# Fitting a minibinder to a fumarylacetoacetase-like protein

The surface this binder covers is mostly loops and helices, with a little strand, and it mixes acidic and basic side chains with nonpolar patches and exposed backbone. It belongs to the target, a fumarylacetoacetase-like C-terminal domain-containing protein from Pseudomonadota. The 63-residue minibinder meets it with helix 2, helix 3 and a C-terminal tail. Every structure and binding outcome here is computed, not measured.

Target sequence: MKLVSFQTNHGPSLGVIDGDNVVDLGIARPDLPRELADLFRLGGDGLETALQSASSASSAARLPLEDITYLPPAGRTGKIICLGRNFAEHAAEGGNPPPEYPMVFLRTTTSLVGHEGAIIRPAISDHLDFEGELVAFIGKSGKNVPEGKALDIVAGYSVFNDGSMRDYQRINLIAGKNFDSTGGFGPAFVPASQLPPGGKDLRLQTRLNGQVVQDASTSEMIFDVAQTIAILSQVMTLEPGDVLMMGTPSGVGAARKPPLFMKPGDVCEVEIEGVGLLRNMIVQEGQP

Starting binder: MTNAERIALFRFLRKNGLLTSDERRAFVSAFVSRYKNGEMTSEELAFAFRDPDDDTGENPWII

In silico complex, binder last:
Amino acid sequence: MKLVSFQTNHGPSLGVIDGDNVVDLGIARPDLPRELADLFRLGGDGLETALQSASSASSAARLPLEDITYLPPAGRTGKIICLGRNFAEHAAEGGNPPPEYPMVFLRTTTSLVGHEGAIIRPAISDHLDFEGELVAFIGKSGKNVPEGKALDIVAGYSVFNDGSMRDYQRINLIAGKNFDSTGGFGPAFVPASQLPPGGKDLRLQTRLNGQVVQDASTSEMIFDVAQTIAILSQVMTLEPGDVLMMGTPSGVGAARKPPLFMKPGDVCEVEIEGVGLLRNMIVQEGQP
Amino acid sequence: MTNAERIALFRFLRKNGLLTSDERRAFVSAFVSRYKNGEMTSEELAFAFRDPDDDTGENPWII
Repeated sequence: MKLVSFQTNHGPSLGVIDGDNVVDLGIARPDLPRELADLFRLGGDGLETALQSASSASSAARLPLEDITYLPPAGRTGKIICLGRNFAEHAAEGGNPPPEYPMVFLRTTTSLVGHEGAIIRPAISDHLDFEGELVAFIGKSGKNVPEGKALDIVAGYSVFNDGSMRDYQRINLIAGKNFDSTGGFGPAFVPASQLPPGGKDLRLQTRLNGQVVQDASTSEMIFDVAQTIAILSQVMTLEPGDVLMMGTPSGVGAARKPPLFMKPGDVCEVEIEGVGLLRNMIVQEGQP
Repeated sequence: MTNAERIALFRFLRKNGLLTSDERRAFVSAFVSRYKNGEMTSEELAFAFRDPDDDTGENPWII
């Protein structure tokens, strides 16, 4: 079973997806936290307890999955750590060698939108590009984590579209990666126990209006999740609620001939086998 | 098969539109695996993936 963060009339809530329904934990288990990061901080069997709550929940806590308003699964607290050029074929389409050390940047909370939320093309540019990515969630604190123990601090996985303003990125990386509402994140959190270790060997596709524009395997990552944790935890403490956006494969719009950018009215999907399908419509900034 | 032969085959098939999605993923995964275990150099890996039309140097800032 998967966890979702969603908007209610009483604020954000955490839910357990059960078939075509969501069990609202704010109703079924008001003693549990309403944010994934806080759920992870409980430690012990807190995550498993939340997931198991769906089987005993009353009908009053159940609502149709199709009726919820998704939020990003995380990123309201903690670090949003993104890897650049972590796929050698992608590095090559920009004329770059594979990196010898993880190339990282940060995204801000205001750059994120949930599944089915609008990805906003800014008023000042039409160079909005897609990047399908695997997400790894940090569930336990770690500093100087040995590679052989790195996956012990991973709580689970999700999907990301690292939406990028390419003309601004050329000038300033933070500007290119941090326009409001350009990064799709979701639809849900998938516990690590339901996936191959490190989210490896999963097919990743990005589709624009149904056409496949990226098609790769997570086995192609230069620095896998365990290696990334081992290296980055030498620099900084990784904490519950931190997320790692693991980089994108080849096929980005800016590298195409002619270039392909996302436009208002487009639908972009990122699907990772066993993890989920993230979908967002593109909307022009300042449009109703 | 040597790395040079594997790379030449991949580049030929890619240039001519002869790779299925499954075949491309298999080649790319194998090259990355060989690189990570020291059986292929970073120069060989970069060359394998370099655009045959040689336009890739225009966007060194893409991440």

Each round mutates the incumbent, the best design so far. Target residues are always marked as the target's; all others belong to the binder.

## Round 1: V32Y

V32, on helix 2, rests against target E220. Does the V32Y variant gain or lose predicted affinity?

Result: It loses a great deal. The variant cannot be placed on the target with confidence, probably because the ring is too large for the space valine fills.

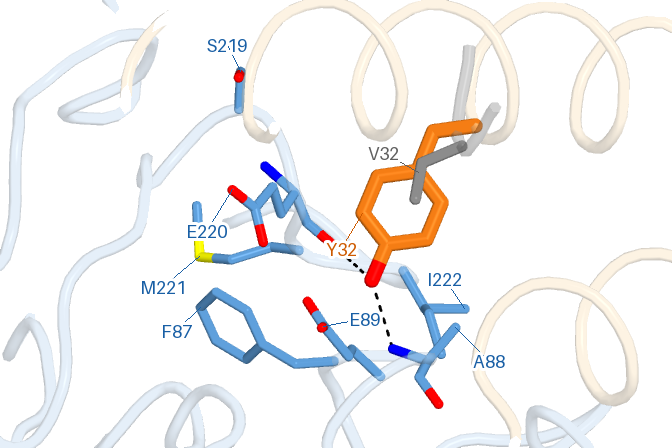
V32Y near target E220, M221 and I222, with the old side chain gray, the new one orange and target residues blue. Only one of the repeated predictions is pictured each time, with dashes for its possible hydrogen bonds; the text counts only contacts that most of the models share.

## Round 2: R25N/F49H/T56K

R25, on helix 2, forms a salt bridge with target D215. F49, on helix 3, covers target A88 and E89, and T56, in the tail, meets target E93 and G95. With R25N/F49H/T56K, would the binder be expected to hold on more firmly?

Result: No, less firmly. N25 touches only target A216, H49 keeps the same neighbors, and K56 has no lasting partner. The missing bridge may contribute, although D22 gains one with target R203.

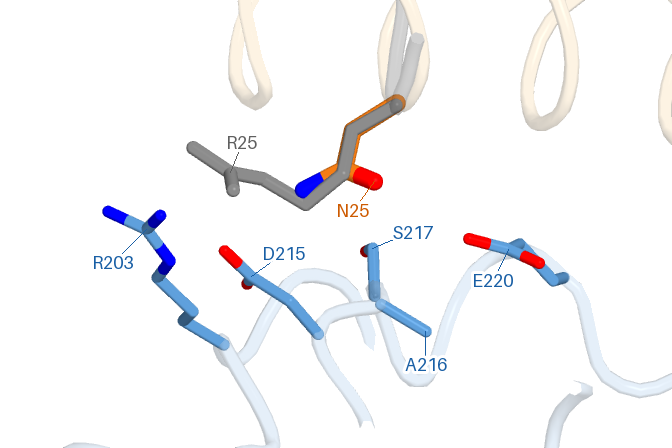
R25N beside target R203, D215 and A216.

## Round 3: F10Y/V28L

F10, on helix 1, grazes target E89, while V28, on helix 2, leans on target E220. What is the expected affinity change for F10Y/V28L?

Result: A decrease. No reliable bound arrangement emerges. Leucine may crowd the face of helix 2, but its effect cannot be separated from that of tyrosine's added hydroxyl.

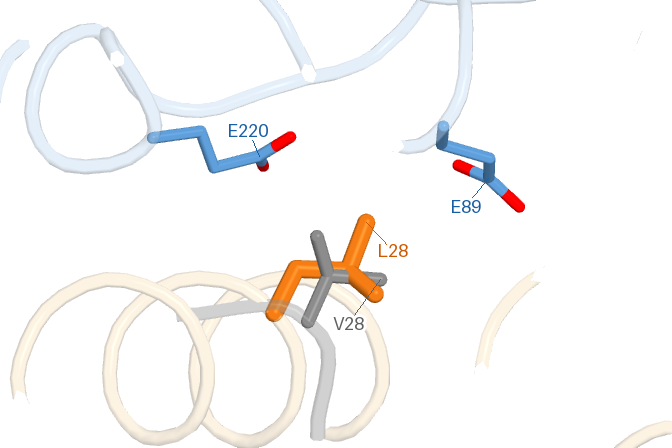
V28L beside target E89 and E220.

## Round 4: R24W/E58G

R24, on helix 2, forms salt bridges with target E89 and E220 and a hydrogen bond to the backbone of target D215. In the tail, E58 pairs with target K257. Where does R24W/E58G stand against the incumbent in predicted binding?

Result: Far behind. Its position on the target is uncertain. Both mutations remove a charge that complemented the target, a likely reason for the drop.

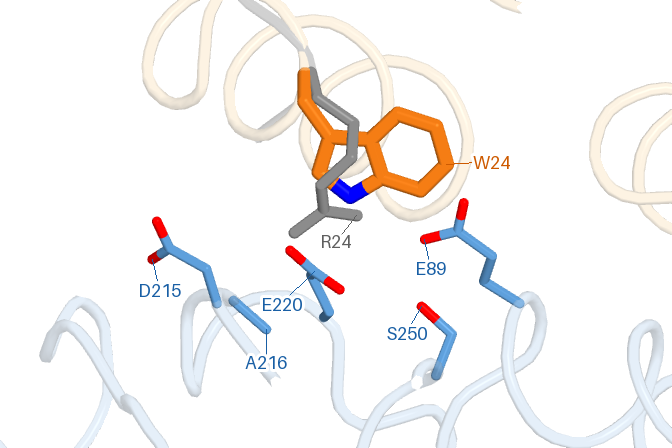
R24W, laid onto the earlier design's pose, near target E89, D215 and E220.

## Round 5: R25K/K36E

R25 pairs with target D215. Farther along helix 2, K36 bridges to target D224 and hydrogen-bonds to the backbone of target M221 and I222. How does R25K/K36E alter the modelled interaction?

Result: It is greatly diminished. The complex has no trustworthy geometry. Charge reversal is the likelier culprit, since glutamate would repel target D224 and cannot donate lysine's hydrogen bonds, but R25K may also matter.

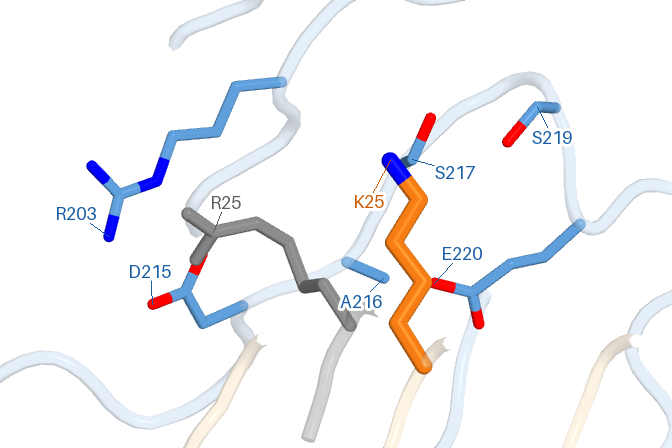
R25K near target R203, D215 and S217.

## Round 6: T56L/P60T/I62Y

In the tail, T56 meets target E93 and G95, and the P60 backbone bonds to target R85 and N96. I62 contacts target R85 and A254. Does T56L/P60T/I62Y compromise predicted binding?

Result: Yes, it does, so the starting design remains the incumbent. Y62 spreads across target H90, E93, G94, R166, V252 and A255. However, L56 loses steady contact and T60 lacks the hydrogen bond to target N96. Those losses may outweigh the tyrosine's wider reach.

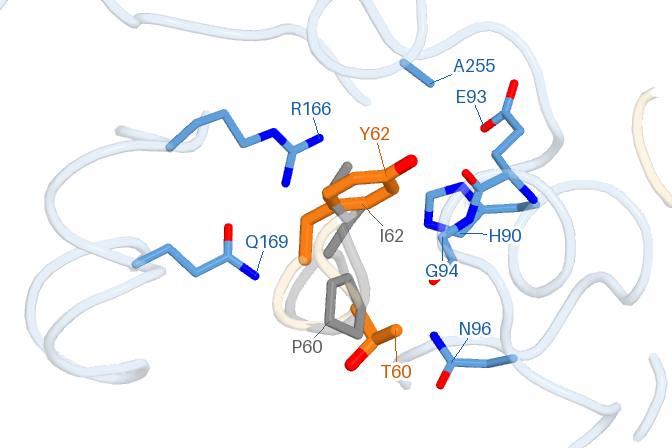
I62Y and P60T among target H90, E93, G94, N96 and R166.

## Round 7: T56D/I63W

T56 lies against target E93 and bonds to target G95. The terminal I63 nestles among target G84, F105 and L173, its backbone bonding to target R166 and K177. Does T56D/I63W gain or lose predicted affinity?

Result: It gains affinity and becomes the incumbent. W63 adds packing against target R85 and M103 while giving up the bond to target R166, and D56 has no regular partner. Fuller nonpolar packing could explain the gain, but so could a change in the tail's shape at position 56.

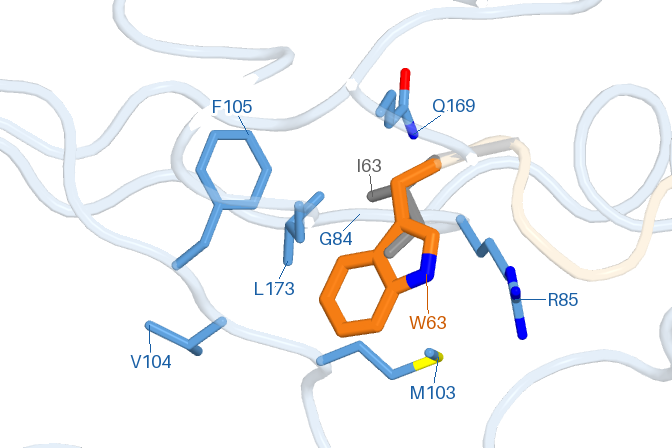
I63W among target G84, R85, M103, F105 and L173.

## Round 8: S29H/L45I

S29, on helix 2, hydrogen-bonds to target S219, and L45, on helix 3, sits against target A88 and P98. Would S29H/L45I give a firmer predicted hold?

Result: No, a less firm one. Both positions keep their partners, but R25, Y35 and K36 lose contacts with target R203, I222 and Q227, respectively. The new shapes may nudge helix 2 out of place.

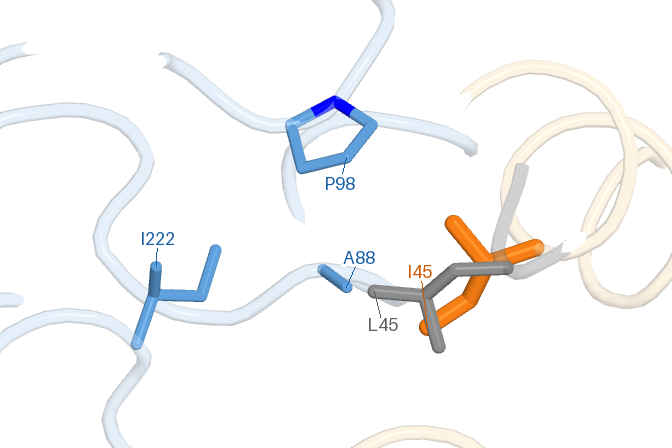
L45I beside target A88, P98 and I222.

## Round 9: L45W

L45 occupies the nonpolar patch formed by target A88 and P98. What affinity change is expected from L45W?

Result: A large decrease. Tryptophan keeps both neighbors and also reaches target I222, but Y35 loses that same residue. The hydrogen bonds from S29 to target S219 and from K36 to target M221 also disappear. The bulky ring seems to win its contact by displacing helix 2.

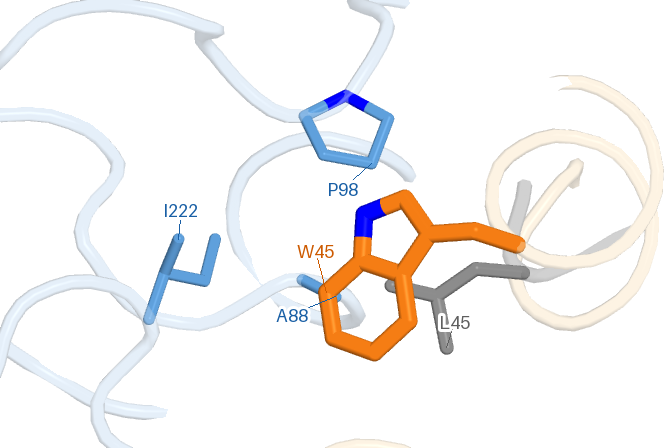
L45W beside target A88, P98 and I222.

## Round 10: V32A

The branched side chain of V32 presses against target E220. Where does V32A stand relative to the incumbent in computed binding?

Result: Far behind. Alanine still touches target E220, but K36 loses its hydrogen bond to target Q227. Taken with V32Y, this suggests a site with a narrow size preference, which alanine underfills and tyrosine overfills.

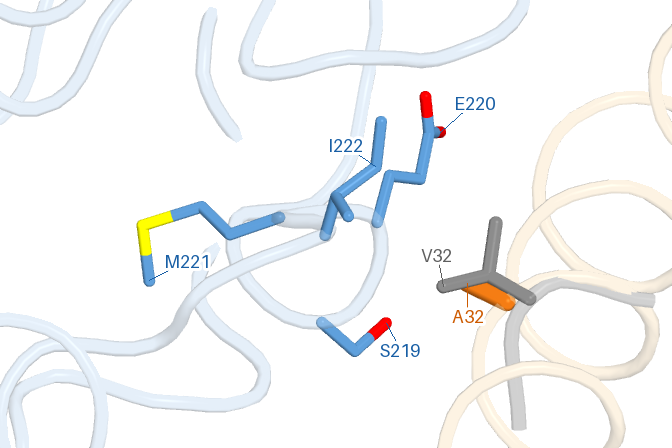
V32A near target S219, E220, M221 and I222.

## Round 11: D56P

D56, in the tail, makes no persistent contact with the target. How does D56P alter the predicted interaction?

Result: It is enhanced, and D56P is carried forward. Proline has no steady partner either, and the W63 backbone loses its bond to target K177, so contacts do not explain the gain. Proline may restrain the tail in a useful shape, or removing a negative charge near target E93 may help.

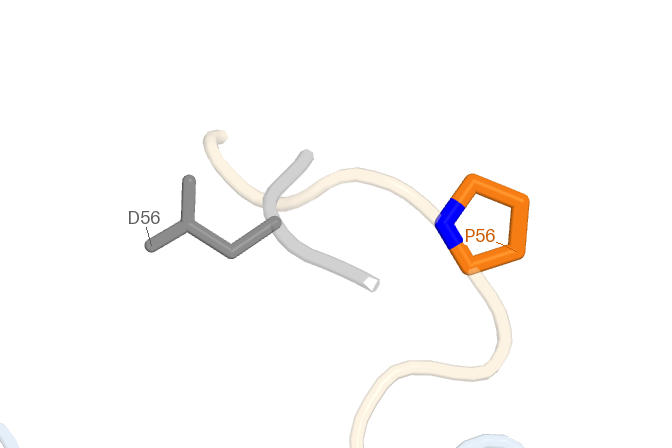
D56P, with the old binder laid onto the new pose and no target residue close enough to draw.

## Round 12: F49T/D55E/W63I

F49 covers target A88 and E89, while D55, in the tail, has no consistent partner. W63 lies among target G84, M103, F105 and L173. Does F49T/D55E/W63I compromise predicted binding?

Result: It doesn't; it strengthens it, and all three mutations are kept. T49 retains the same neighbors, E55 forms a salt bridge with target K257, and the restored I63 bonds through its backbone to target R166 and K177. Elsewhere, R14 pairs with target E89 and A46 meets target P98, while S21 and S29 lose hydrogen bonds.

Glutamate's longer reach may help, and the smaller threonine may let helix 3 settle closer, but neither is tested alone. Tryptophan at position 63 is evidently dispensable here.

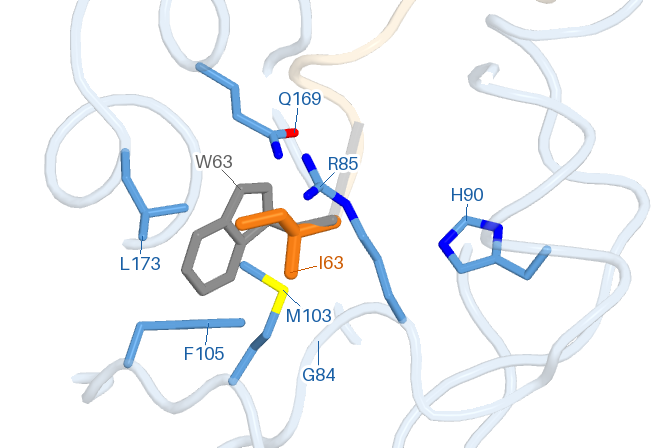
W63I among target G84, H90, M103, F105 and L173.

## Round 13: S21P/D54V

S21, early in helix 2, now only brushes target D215, and D54, in the tail, holds nothing steadily. Does S21P/D54V gain or lose computed affinity?

Result: It gains affinity and takes over as incumbent. P21 remains peripheral, while V54 settles against target E93. D53, G57 and N59 gain contacts with target K257, G95 and G94, respectively, though R14, P60 and W61 each give something up. Replacing an acid beside a target glutamate plausibly lets the tail lie closer. Proline, which often suits the start of a helix, may contribute too.

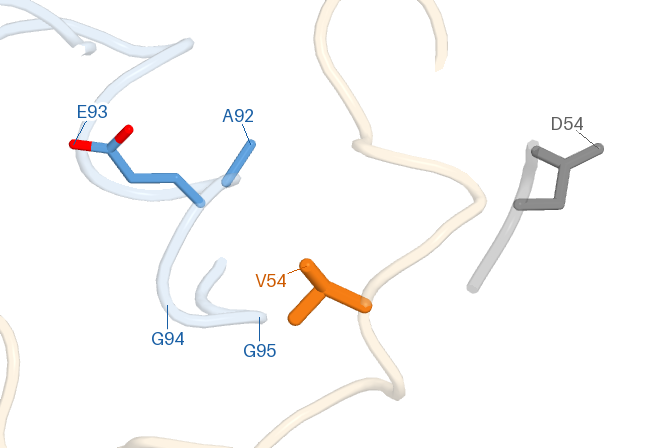
D54V near target A92, E93, G94 and G95, with the old binder laid onto the new pose.

## Round 14: S29N/I62R

S29 rests on target S219. I62 now lies against target G94, with its backbone bonded to target R85. Would S29N/I62R be expected to grip more firmly?

Result: No, much less firmly. N29 only skims target S217, S219 and E220, and R62 makes glancing contact with target Q169 and R170. Neither P60 nor R62 bonds to target R85, and N59 loses its own backbone bonds. The long, charged arginine may unseat the tail, although S29N could share the blame.

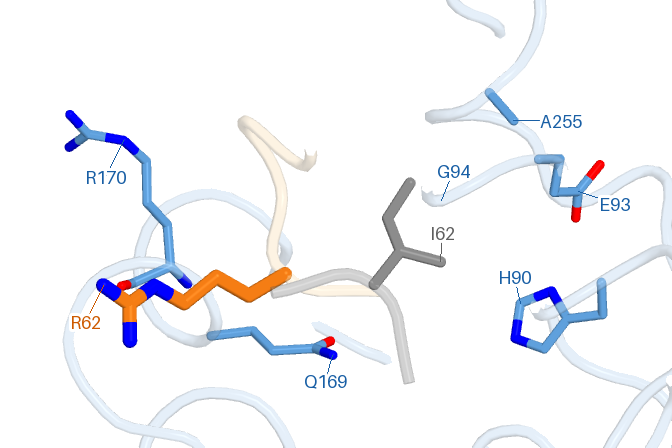
I62R near target G94, Q169 and R170.

## Round 15: S42A

S42, on helix 3, is only just within reach of target P98 and E100. What is the expected affinity change for S42A?

Result: None to speak of, so the incumbent stays. Alanine makes no lasting contact, which suggests the serine hydroxyl adds little at this edge of the interface.

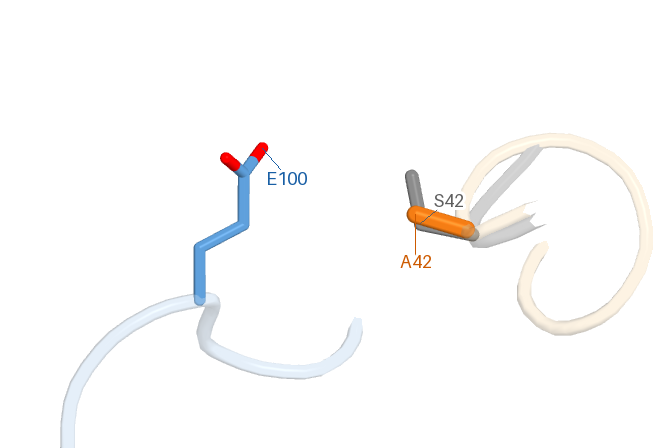
S42A near target E100.

## Round 16: F10A/D51L/I62N

F10 grazes target E89, and the loop residue D51 brushes target A92 and E93. I62 contacts target R85 and G94. Where does F10A/D51L/I62N stand against the incumbent in modelled binding?

Result: Behind it. A10 loses touch, L51 leans on target E93, and N62 keeps isoleucine's partners. V28, D53 and E58 gain contacts, but V54 parts from target E93 and W61 from target R166 and A254. The tail may be shifting into a poorer fit, or trimming F10 may loosen the binder's fold.

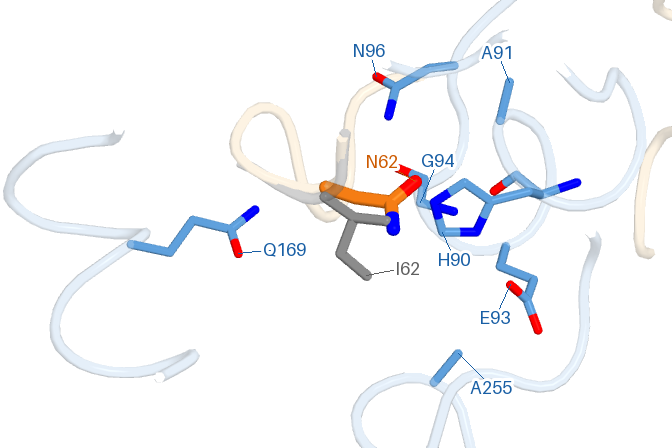
I62N near target H90, E93, G94 and N96.

## Round 17: N59A

In the tail, N59 lies against target G94, and its backbone hydrogen-bonds to target G94 and N96. How does N59A alter the predicted interaction?

Result: It leaves it essentially unaltered, and the incumbent keeps N59. Alanine preserves the same contacts, and E58 adds a backbone bond to target G94. This position appears to work mainly through its backbone.

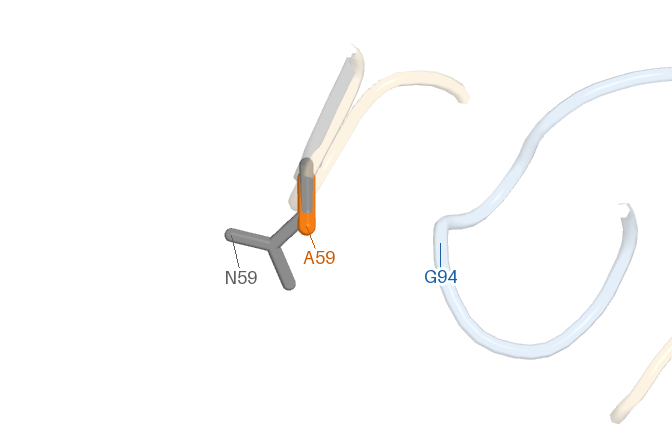
N59A beside target G94.

## The best design and what the predictions favor

The best design overall comes from round 13. It differs from the start by S21P/F49T/D54V/D55E/T56P and is predicted to bind far better, with a confidently modelled interface.

Final binder: MTNAERIALFRFLRKNGLLTPDERRAFVSAFVSRYKNGEMTSEELAFATRDPDVEPGENPWII

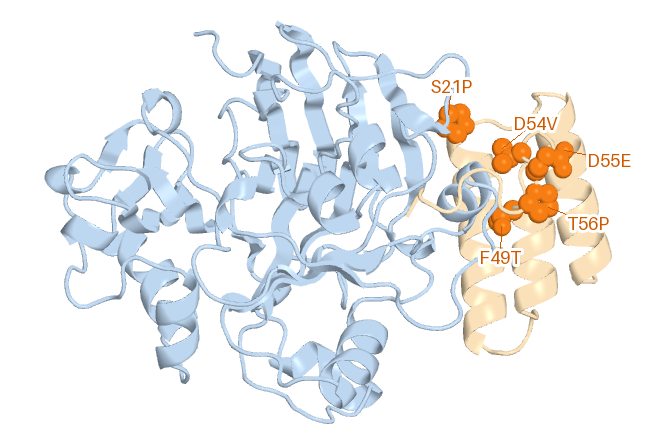
The whole final complex, with the target pale blue, the binder pale orange and side chains that differ from the start as orange spheres.

On helix 2, the predictions favor positive side chains facing the target's acids: R24 with target E89 and E220, R25 with target D215, and K36 with target D224. Between them they favor compact residues, V28, S29 and especially V32, where both a larger and a smaller replacement fare far worse. On helix 3, leucine at position 45 suits target A88 and P98, and threonine is enough at position 49.

The tail holds on largely through backbone hydrogen bonds, including those to target R85, G94, G95 and N96, supported by packing from V54, W61, I62 and I63. Proline is favored over aspartate at position 56. A hydrophobic side chain at position 63 suits target G84, M103 and L173, while positions 42 and 59 tolerate alanine.

The predictions argue against large rings at positions 32 and 45. On the less direct evidence of combined mutations, they also disfavor removing the positive charges of helix 2 or replacing I62. An added contact is a poor bargain in these models when it costs neighboring residues theirs.